The target is NSE2, an E3 SUMO-protein ligase from birds (Neognathae), and the sequence used may cover just one domain. The site is one face of a helix and the loops beside it, where hydrophobic side chains lie among charged and polar ones.

Target sequence: MEIVLFPIIVRPQSDSNDNDNIEQIDEDIAVTQSQMNFICPITQEEMKKPVRNKVCGHSYEEDAILKIIQTRKQQKKKVRCPKIGCSHDDVKGSDLVPDEALKRAIDSQNKQSWSTL

The binder is a 126-residue nanobody, starting from this sequence: QVQLVESGGGSVQAGGSLRLSCAASGNIFDTLVMGWFRQAPGKEREGVAALRTVRGSTYYADSVKGRFTVSLDNAKNTVYLQMNSLKPEDTALYYCAAAETTYGNPLYNQGRYKYWGQGTQVTVSA

Here is the predicted structure of the unmutated complex.
């Protein structure tokens, strides 16, 4: 299941760039979702080493989520998933795996030298 | 729940300094953003300074850059606002606030802050 879906709403960016009717709308939604998912919910910066939580499917910058987990472990407290709207309240390091697909998507965006392609 | 208690306000002459403190208690570890806001009489509340707790990134309103410093003491669960070179226009009721997280610049996301202190008055005389 693709957890990267953003709020259902059609993007009102005029989708005038959309030459593909409904498919362009879906594609624009998916692109918007992907770019929003490139931003770590903790740091609000583009992720460099994204990790995905196998339980809720949300991704984070690795060092940022590990810092939170370490801090809460010292206080013997659970870690609530920092993604706005997520109800998962027990984020564990053992549930985090490298998000290779997201990493490739981020790297691909950063390597594009021509947006026309 | 998170409780925030500000202290350190008072009266000072222009050019002086004050340090505000915001003691946080309760379930504070779900709050990833801490901020200082202020409201002068007859004006809307505005963001002054904020920090993100994980990496310590700091944000300042242009009007206070270079004069104010926000910091966090994790051992005391206390956020500070060091205010130097104070001006009469800094006179306001200063609030500490906390959010689970915010989008973008936390100074512009007042609606995301779920927890607010009572405020502490800062008065700067000419």
């Amino acid at each position: 299941m693709e957890i990267v879906l953003f709020p259902i709403i059609v993007r009102p960016q005029s989708d005038s760039n959309d030459n593909d009717n409904i498919e362009q709308i879906d594609e624009d939604i998916a692109v918007t979702q992907s770019q929003m998912n490139f931003i770590c919910p903790i740091t609000q910066e583009e992720m460099k080493k994204p990790v995905r939580n196998k339980v809720c499917g949300h991704s984070y910058e690795e060092d940022a989520i590990l810092k939170i987990i370490q801090t809460r472990k010292q206080q013997k407290k659970k870690v609530r998933c920092p993604k706005i709207g997520c109800s998962h309240d027990d984020v564990k390091g053992s549930d985090l795996v490298p998000d290779e697909a997201l990493k490739r998507a981020i790297d691909s965006q950063n390597k594009q030298s021509w947006s026309t392609l | 729940q998170v409780q925030l208690v500000e202290s350190g306000g008072g009266s000072v002459q222009a050019g002086g300094s004050l340090r505000l403190s915001c003691a946080a208690s309760g379930n504070i570890f779900d709050t990833l953003v801490m901020g200082w806001f202020r409201q002068a009489p007859g004006k809307e509340r505005e963001g002054v300074a904020a920090l993100r707790t994980v990496r310590g990134s700091t944000y300042y309103a242009d009007s206070v850059k270079g004069r104010f410093t926000v910091s966090l003491d994790n051992a005391k669960n206390t956020v500070y606002l060091q205010m130097n070179s104070l001006k009469p226009e800094d006179t306001a009721l200063y609030y500490c606030a906390a959010a689970e997280t915010t989008y973008g610049n936390p100074l512009y996301n007042q609606g995301r802050y779920k927890y607010w202190g009572q405020g502490t008055q800062v008065t700067v005389s000419a």

Numbering is sequential along each chain and follows no antibody scheme. Every structure and outcome here is a computed prediction, untested by experiment. At the start, CDR1 and CDR2 sit against the target helix bearing Ile68 and Arg72, while CDR3 lies over the target loops around Gln44 and Ile84. Each mutant is made from the best design so far and compared with it.

The first mutant swaps binder Phe29 to Ser, Arg55 to Lys, Thr101 to Ser and Tyr103 to Arg, and is predicted to engage the target less strongly than the starting design. These swaps touch all three CDRs, altering residues that meet the target's Arg72 and Gln75, its acidic Glu45 and Asp63, and its Ile84. No reliable pose emerges, and the loss cannot be assigned to any one swap.

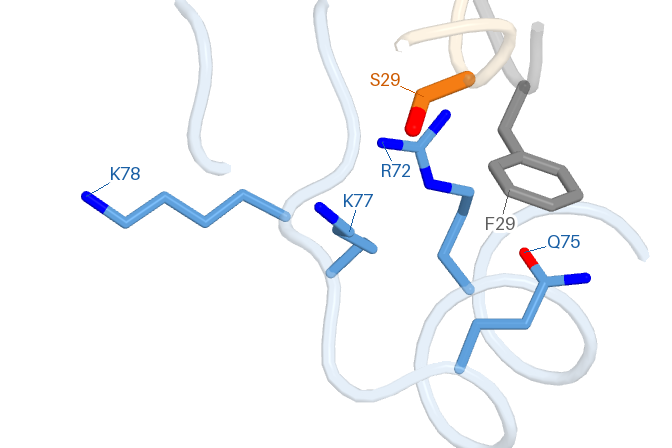
Phe29 to Ser, laid onto the earlier pose, with the old side chain gray, the new one orange, and target Arg72, Gln75, Lys77 and Lys78 blue. The close-ups each come from a single predicted structure, whose polar contacts are dashed; the discussion ignores those that don't recur across predictions.

Swapping Arg55 to Tyr in CDR2 weakens predicted affinity. The arginine rests on target Thr43 and forms salt bridges with Glu45 and Asp63. A neutral tyrosine cannot keep those bridges, which may matter in this arrangement, though the mutant's own placement is uncertain.

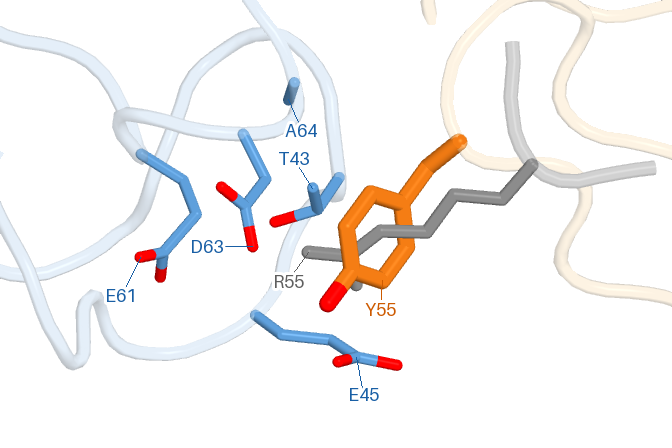
Arg55 to Tyr, with target Thr43, Glu45 and Asp63.

The effect of Phe29 to Gln on modelled binding is negative. In CDR1, the phenylalanine lies against target Arg72 and Gln75, and its backbone hydrogen-bonds to Arg72. The mutant has no dependable pose, but the starting arrangement plausibly relies on the ring covering those long side chains.

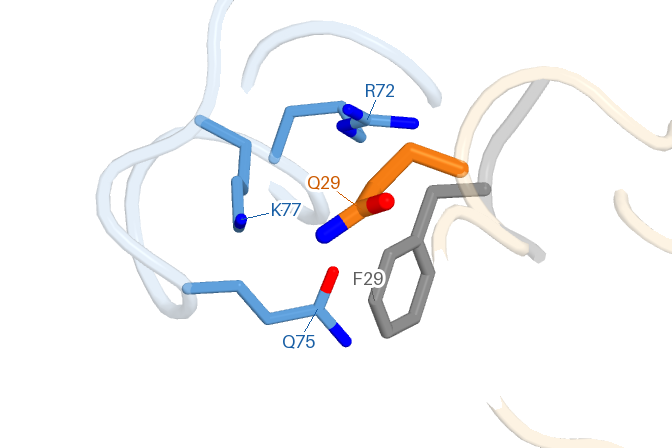
Phe29 to Gln, laid onto the earlier pose beside target Arg72, Gln75 and Lys77.

Against the starting design, a mutant combining Phe29 to Gln, Thr101 to Lys, Tyr103 to Val and Arg112 to Ile is predicted to bind worse. All three original CDR3 residues touch target Ile84, so that cluster is rebuilt on top of a swap that already lost alone. The new contacts cannot be read with confidence.

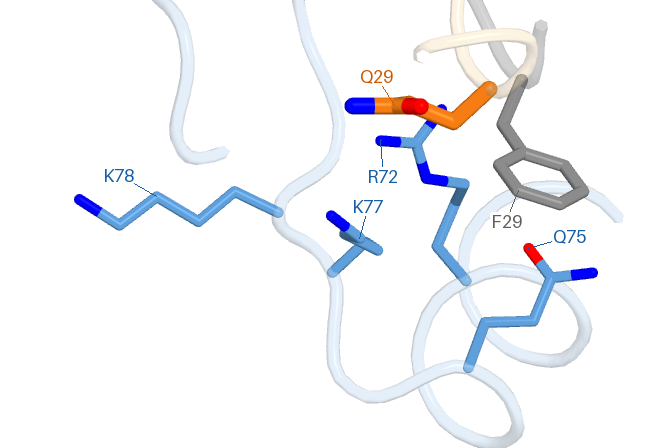
The Phe29 to Gln swap of this mutant, laid onto the earlier pose near target Arg72 and Gln75.

With Arg112 to Lys, predicted affinity is lost. This CDR3 arginine leans on target Ile84, and the lysine mutant cannot be placed reliably. Since the charge is kept, the reach or flat face of the guanidinium may be what counts.

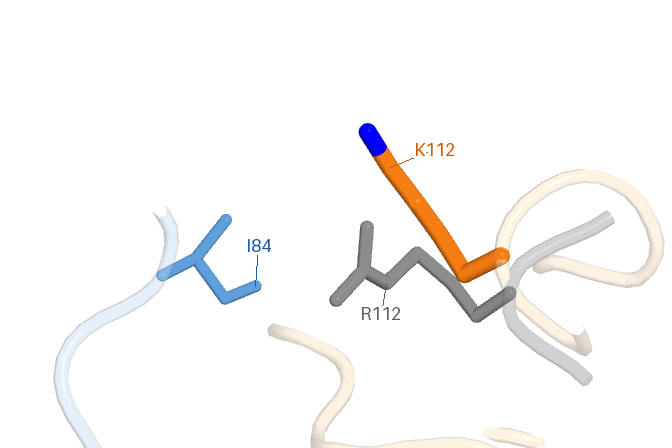
Arg112 to Lys, with target Ile84.

The Thr101 to Ser mutant is expected to engage the target less strongly than the starting design. In CDR3, the threonine hydrogen-bonds to the backbone of target Pro41 and touches Ile84. Serine keeps the hydroxyl, so the missing methyl may help with packing or loop shape, although there is no trustworthy pose to confirm it.

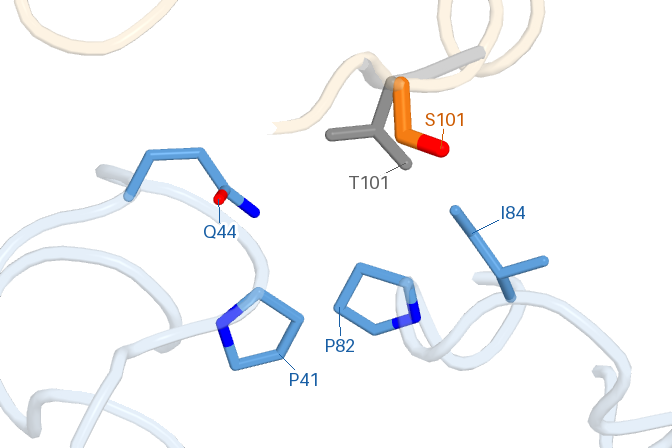
Thr101 to Ser, laid onto the earlier pose among target Pro41, Gln44, Pro82 and Ile84.

Swapping Arg52 to Asp weakens computed affinity. This CDR2 arginine lies against target Gln44. Aspartate is much shorter and opposite in charge, and with the mutant's position unresolved, either difference could be responsible.

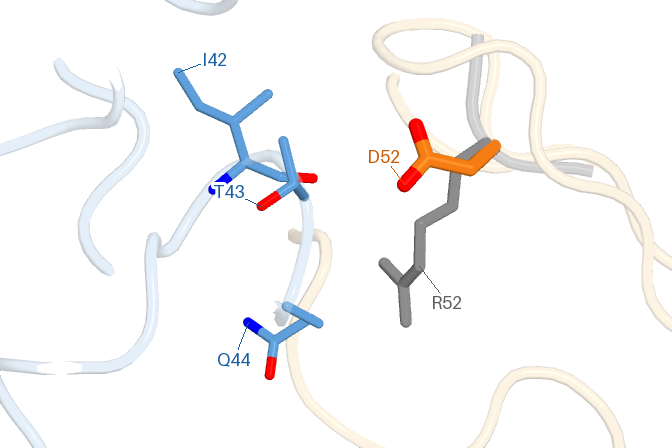
Arg52 to Asp, laid onto the earlier pose near target Ile42, Thr43 and Gln44.

Leu32 to Phe has a negative effect on predicted binding. The CDR1 leucine makes a hydrophobic contact with target Ile68. A larger, rigid ring may fit that space poorly, but the mutant gives no clear pose to inspect.

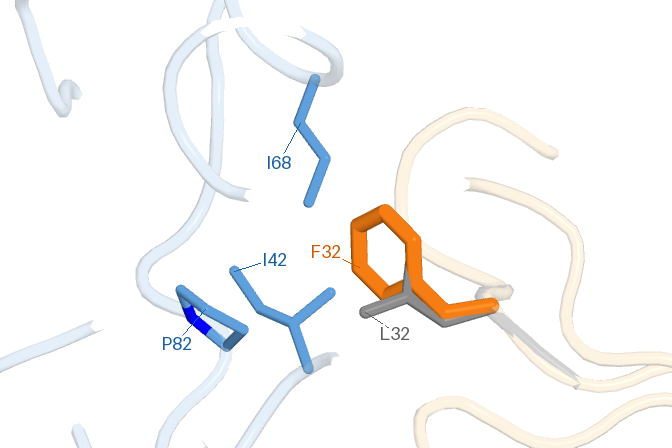
Leu32 to Phe, laid onto the earlier pose with target Ile42, Ile68 and Pro82.

Compared with the starting design, Asp30 to Glu is modelled to bind worse. The CDR1 aspartate forms a salt bridge with target Arg72. Glutamate offers the same charge on a longer arm, yet yields no settled pose, suggesting that charge alone is not enough here.

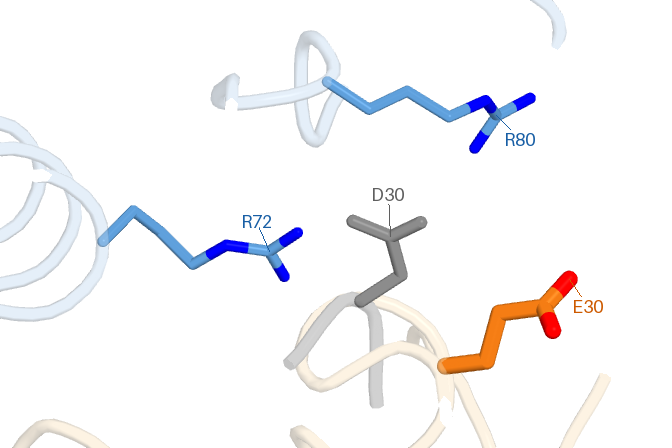
Asp30 to Glu, laid onto the earlier pose with target Arg72 and Arg80.

With Tyr103 to Glu, predicted affinity is gained, and this becomes the best design so far. The CDR3 residue rests against target Ile84 both before and after, so the contacts do not explain the gain. An acid may simply suit the neighbourhood of target Lys83.

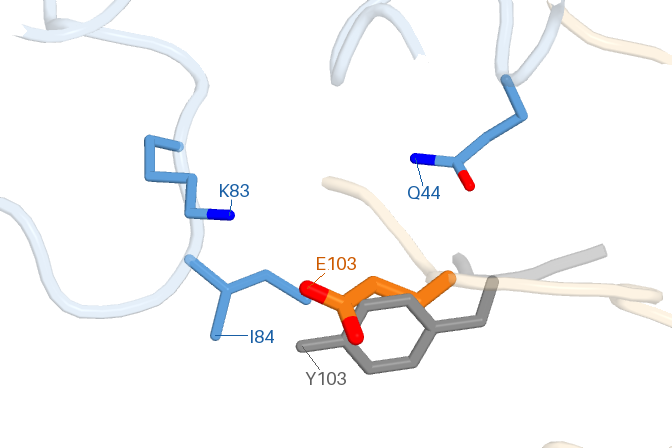
Tyr103 to Glu, with target Gln44, Lys83 and Ile84.

With Glu103 carried forward, a mutant adding Leu32 to Met, Arg52 to Gln, Gly104 to Tyr and Arg112 to Tyr is predicted to engage far less strongly. The original residues meet target Ile68, Thr43, Gln44 and Ile84, and their replacements cannot be located with confidence. A bulky side chain could disturb the backbone hydrogen bond from binder Gly104 to target Gln44, but no swap is isolated.

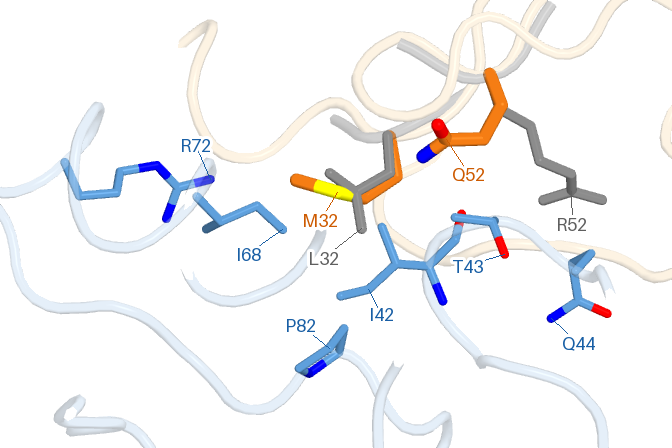
Leu32 to Met and Arg52 to Gln, laid onto the earlier pose near target Thr43, Gln44, Ile68 and Pro82.

Swapping Phe29 to Gln, Thr31 to Ile, Arg52 to Gln and Arg55 to Tyr together improves predicted affinity, and all four are carried forward. The pose shifts. Where Arg55 had a salt bridge to target Asp63, Tyr55 nestles among target Ile42, Thr43, Ala64, Lys67 and Ile68, a largely nonpolar surface suited to a ring, and its backbone hydrogen-bonds to Lys67. Position 52 trades packing on target Thr43 and Gln44 for a hydrogen bond to the Ile42 backbone. Position 29 gives up the ring's contacts along the helix and makes a backbone hydrogen bond to target Arg72, while position 31 has no steady contact before or after.

Elsewhere, binder Asp30 leaves target Arg72 for Arg80, Leu32 gains target Pro82, and Val54 moves from target Ile42 and Ala64 toward Thr71. Gln29 and Tyr55 each lost alone in the starting design, so their value appears to depend on the surrounding sequence and pose, and no single swap can take the credit.

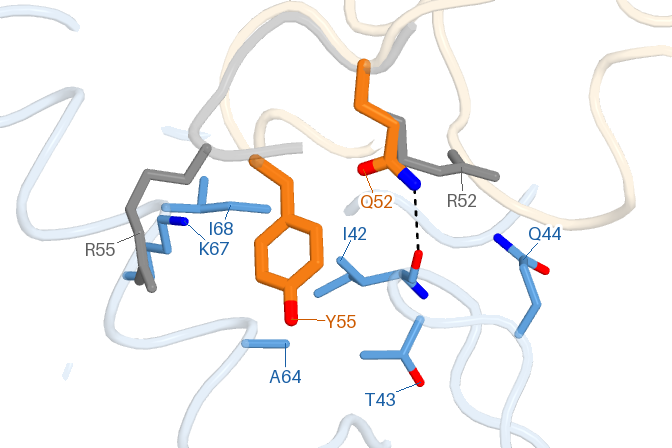
Arg55 to Tyr and Arg52 to Gln, with the old binder laid onto the new pose beside target Ile42, Thr43, Ala64, Lys67 and Ile68.

The effect of Val54 to Phe on computed binding is strongly negative. This CDR2 valine sits against Ile68, Thr71 and Arg72 on the target helix. The mutant finds no convincing pose, perhaps because a phenyl ring needs more room than the helix face allows.

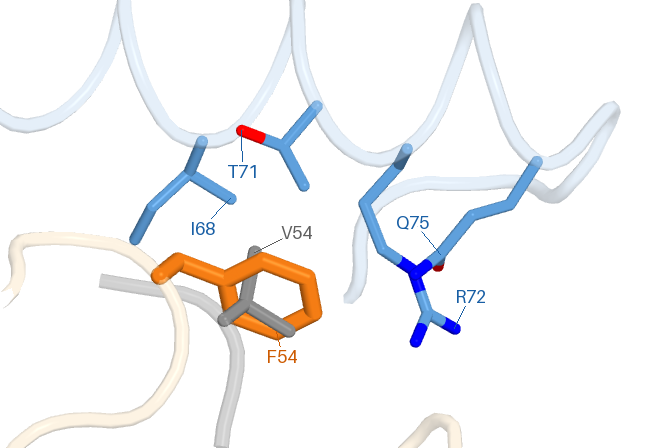
Val54 to Phe, with target Ile68, Thr71, Arg72 and Gln75.

Versus the best design so far, Asp30 to Gln is predicted to bind far better, and it is kept. The aspartate both packs against target Arg80 and forms a salt bridge with it, whereas glutamine retains only the packing. The contacts do not account for so large a gain, though a neutral amide may be cheaper to bury partly than a carboxylate.

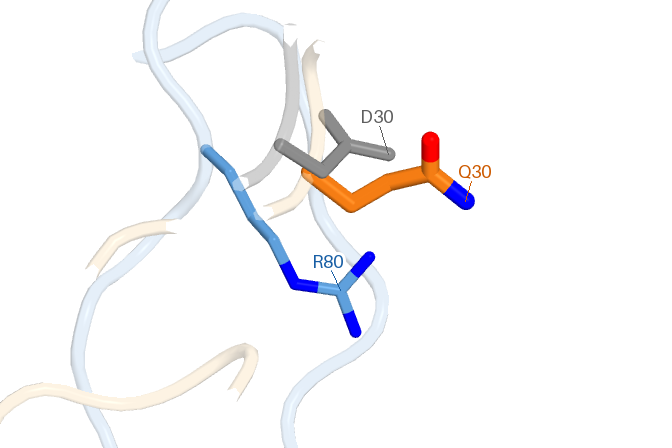
Asp30 to Gln, with target Arg80.

With Glu100 to Ser, Glu103 to Asp, Gly104 to Pro and Gly111 to Trp, a great deal of predicted affinity is lost. In the best design so far, Glu100 forms a salt bridge with target Arg80, Glu103 now pairs with target Lys83 and hydrogen-bonds to Asn37, and the Gly104 backbone bonds to target Gln44. The mutant adopts a different pose, in which the Ser100 backbone bonds to target Lys67 and the other three new residues make no lasting contact. Losing this CDR3 network is a likely cause, though the swaps cannot be separated.

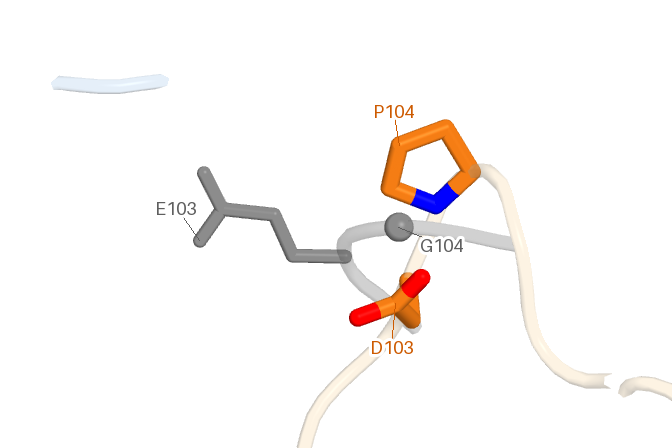
Glu103 to Asp and Gly104 to Pro, with the old binder laid onto the new pose.

Made in the current background, the Thr101 to Ser mutant is predicted to engage far less strongly than the best design so far. Serine keeps the threonine's hydrogen bonds to the backbone of target Pro82 and Ile84, and still touches Ile84. Elsewhere, binder Tyr59 gains contact with target Gln44 and binder Val54 loses target Arg72. These small changes hardly explain the drop, but serine has now lost in both backgrounds, suggesting that threonine's branch steadies the loop.

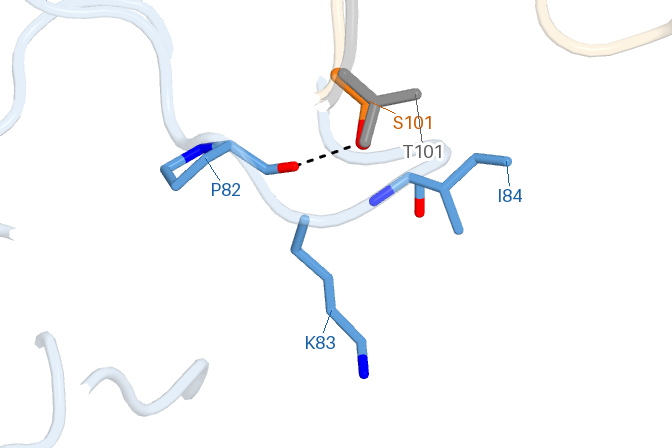
Thr101 to Ser, with target Pro82, Lys83 and Ile84.

Swapping Gln52 to Lys greatly weakens modelled affinity. The glutamine's hydrogen bond to the backbone of target Ile42 disappears, the nanobody sits differently, and lysine finds no steady partner. A neutral amide probably fits against that backbone better than a longer, charged side chain.

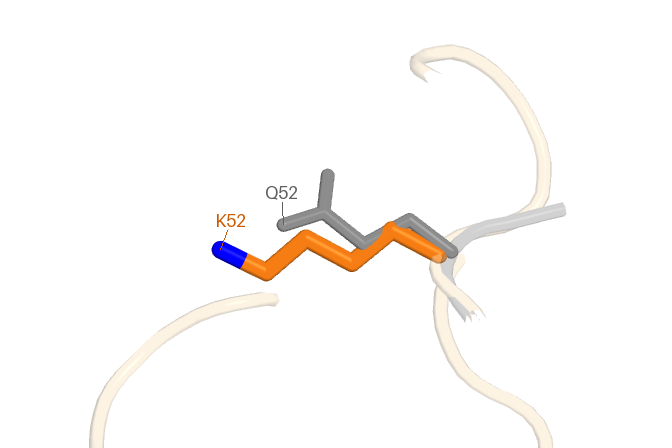
Gln52 to Lys, with the old binder laid onto the new pose.

The combined effect of Leu32 to Phe, Tyr55 to Trp, Tyr59 to Glu and Glu100 to Ile on predicted binding is strongly negative. Beforehand, Leu32 touches target Pro82, Tyr55 fills the patch between target Ile42 and Ile68, Tyr59 only grazes target Ile42 and Gln44, and Glu100 pairs with target Arg80. No credible pose results. Crowding by larger rings and loss of the salt bridge are both plausible causes.

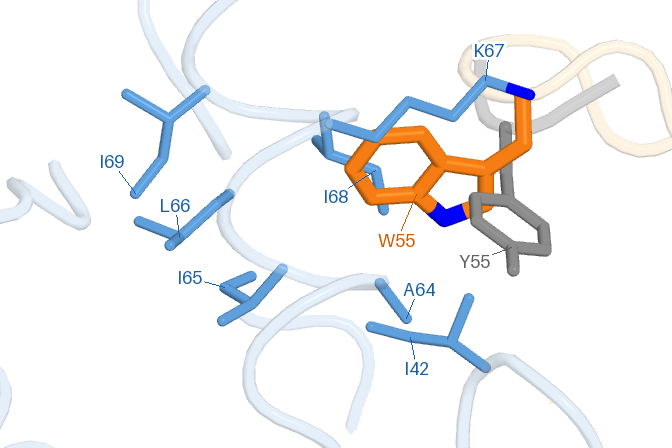
Tyr55 to Trp, laid onto the earlier pose among target Ile42, Ala64, Lys67 and Ile68.

The best design overall carries Phe29 to Gln, Asp30 to Gln, Thr31 to Ile, Arg52 to Gln, Arg55 to Tyr and Tyr103 to Glu. It is predicted to bind far better than the start, with a confidently modelled interface.

Final sequence: QVQLVESGGGSVQAGGSLRLSCAASGNIQQILVMGWFRQAPGKEREGVAALQTVYGSTYYADSVKGRFTVSLDNAKNTVYLQMNSLKPEDTALYYCAAAETTEGNPLYNQGRYKYWGQGTQVTVSA

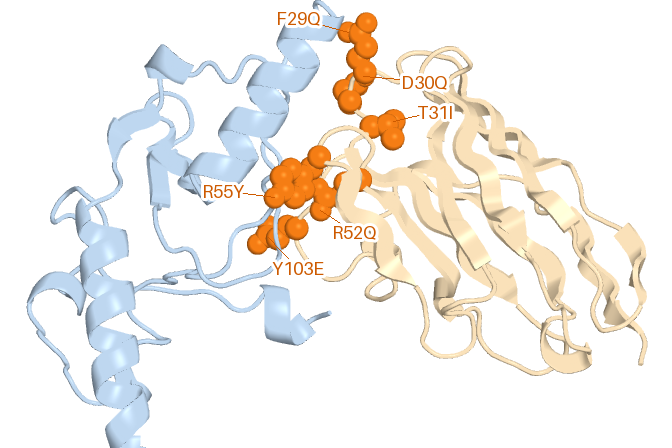
The whole final complex, with the target pale blue, the binder pale orange and the side chains that differ from the start as orange spheres.

For this target, the predictions favor a CDR3 that hydrogen-bonds along the exposed loops and meets their basic residues with acids: Glu100 for target Arg80, and Glu103 for target Lys83. They favor threonine at 101, and the best design keeps Thr102 against target Pro41 and Pro82, Gly104 beside target Gln44, and Arg112 on target Ile84. In CDR2, the preferred combination is a compact Val54 on the helix, Tyr55 in the patch between helix and loop, and Gln52 reaching the target Ile42 backbone. In CDR1, it is a neutral Gln30 on target Arg80, Leu32 on target Pro82, and the backbone of Gln29 bonding to target Arg72. The swaps at 29, 31, 52 and 55 are supported only as a group.

The predictions argue against phenylalanine at binder positions 32 or 54, aspartate or lysine at 52, and even the conservative-looking serine at 101 and lysine at 112.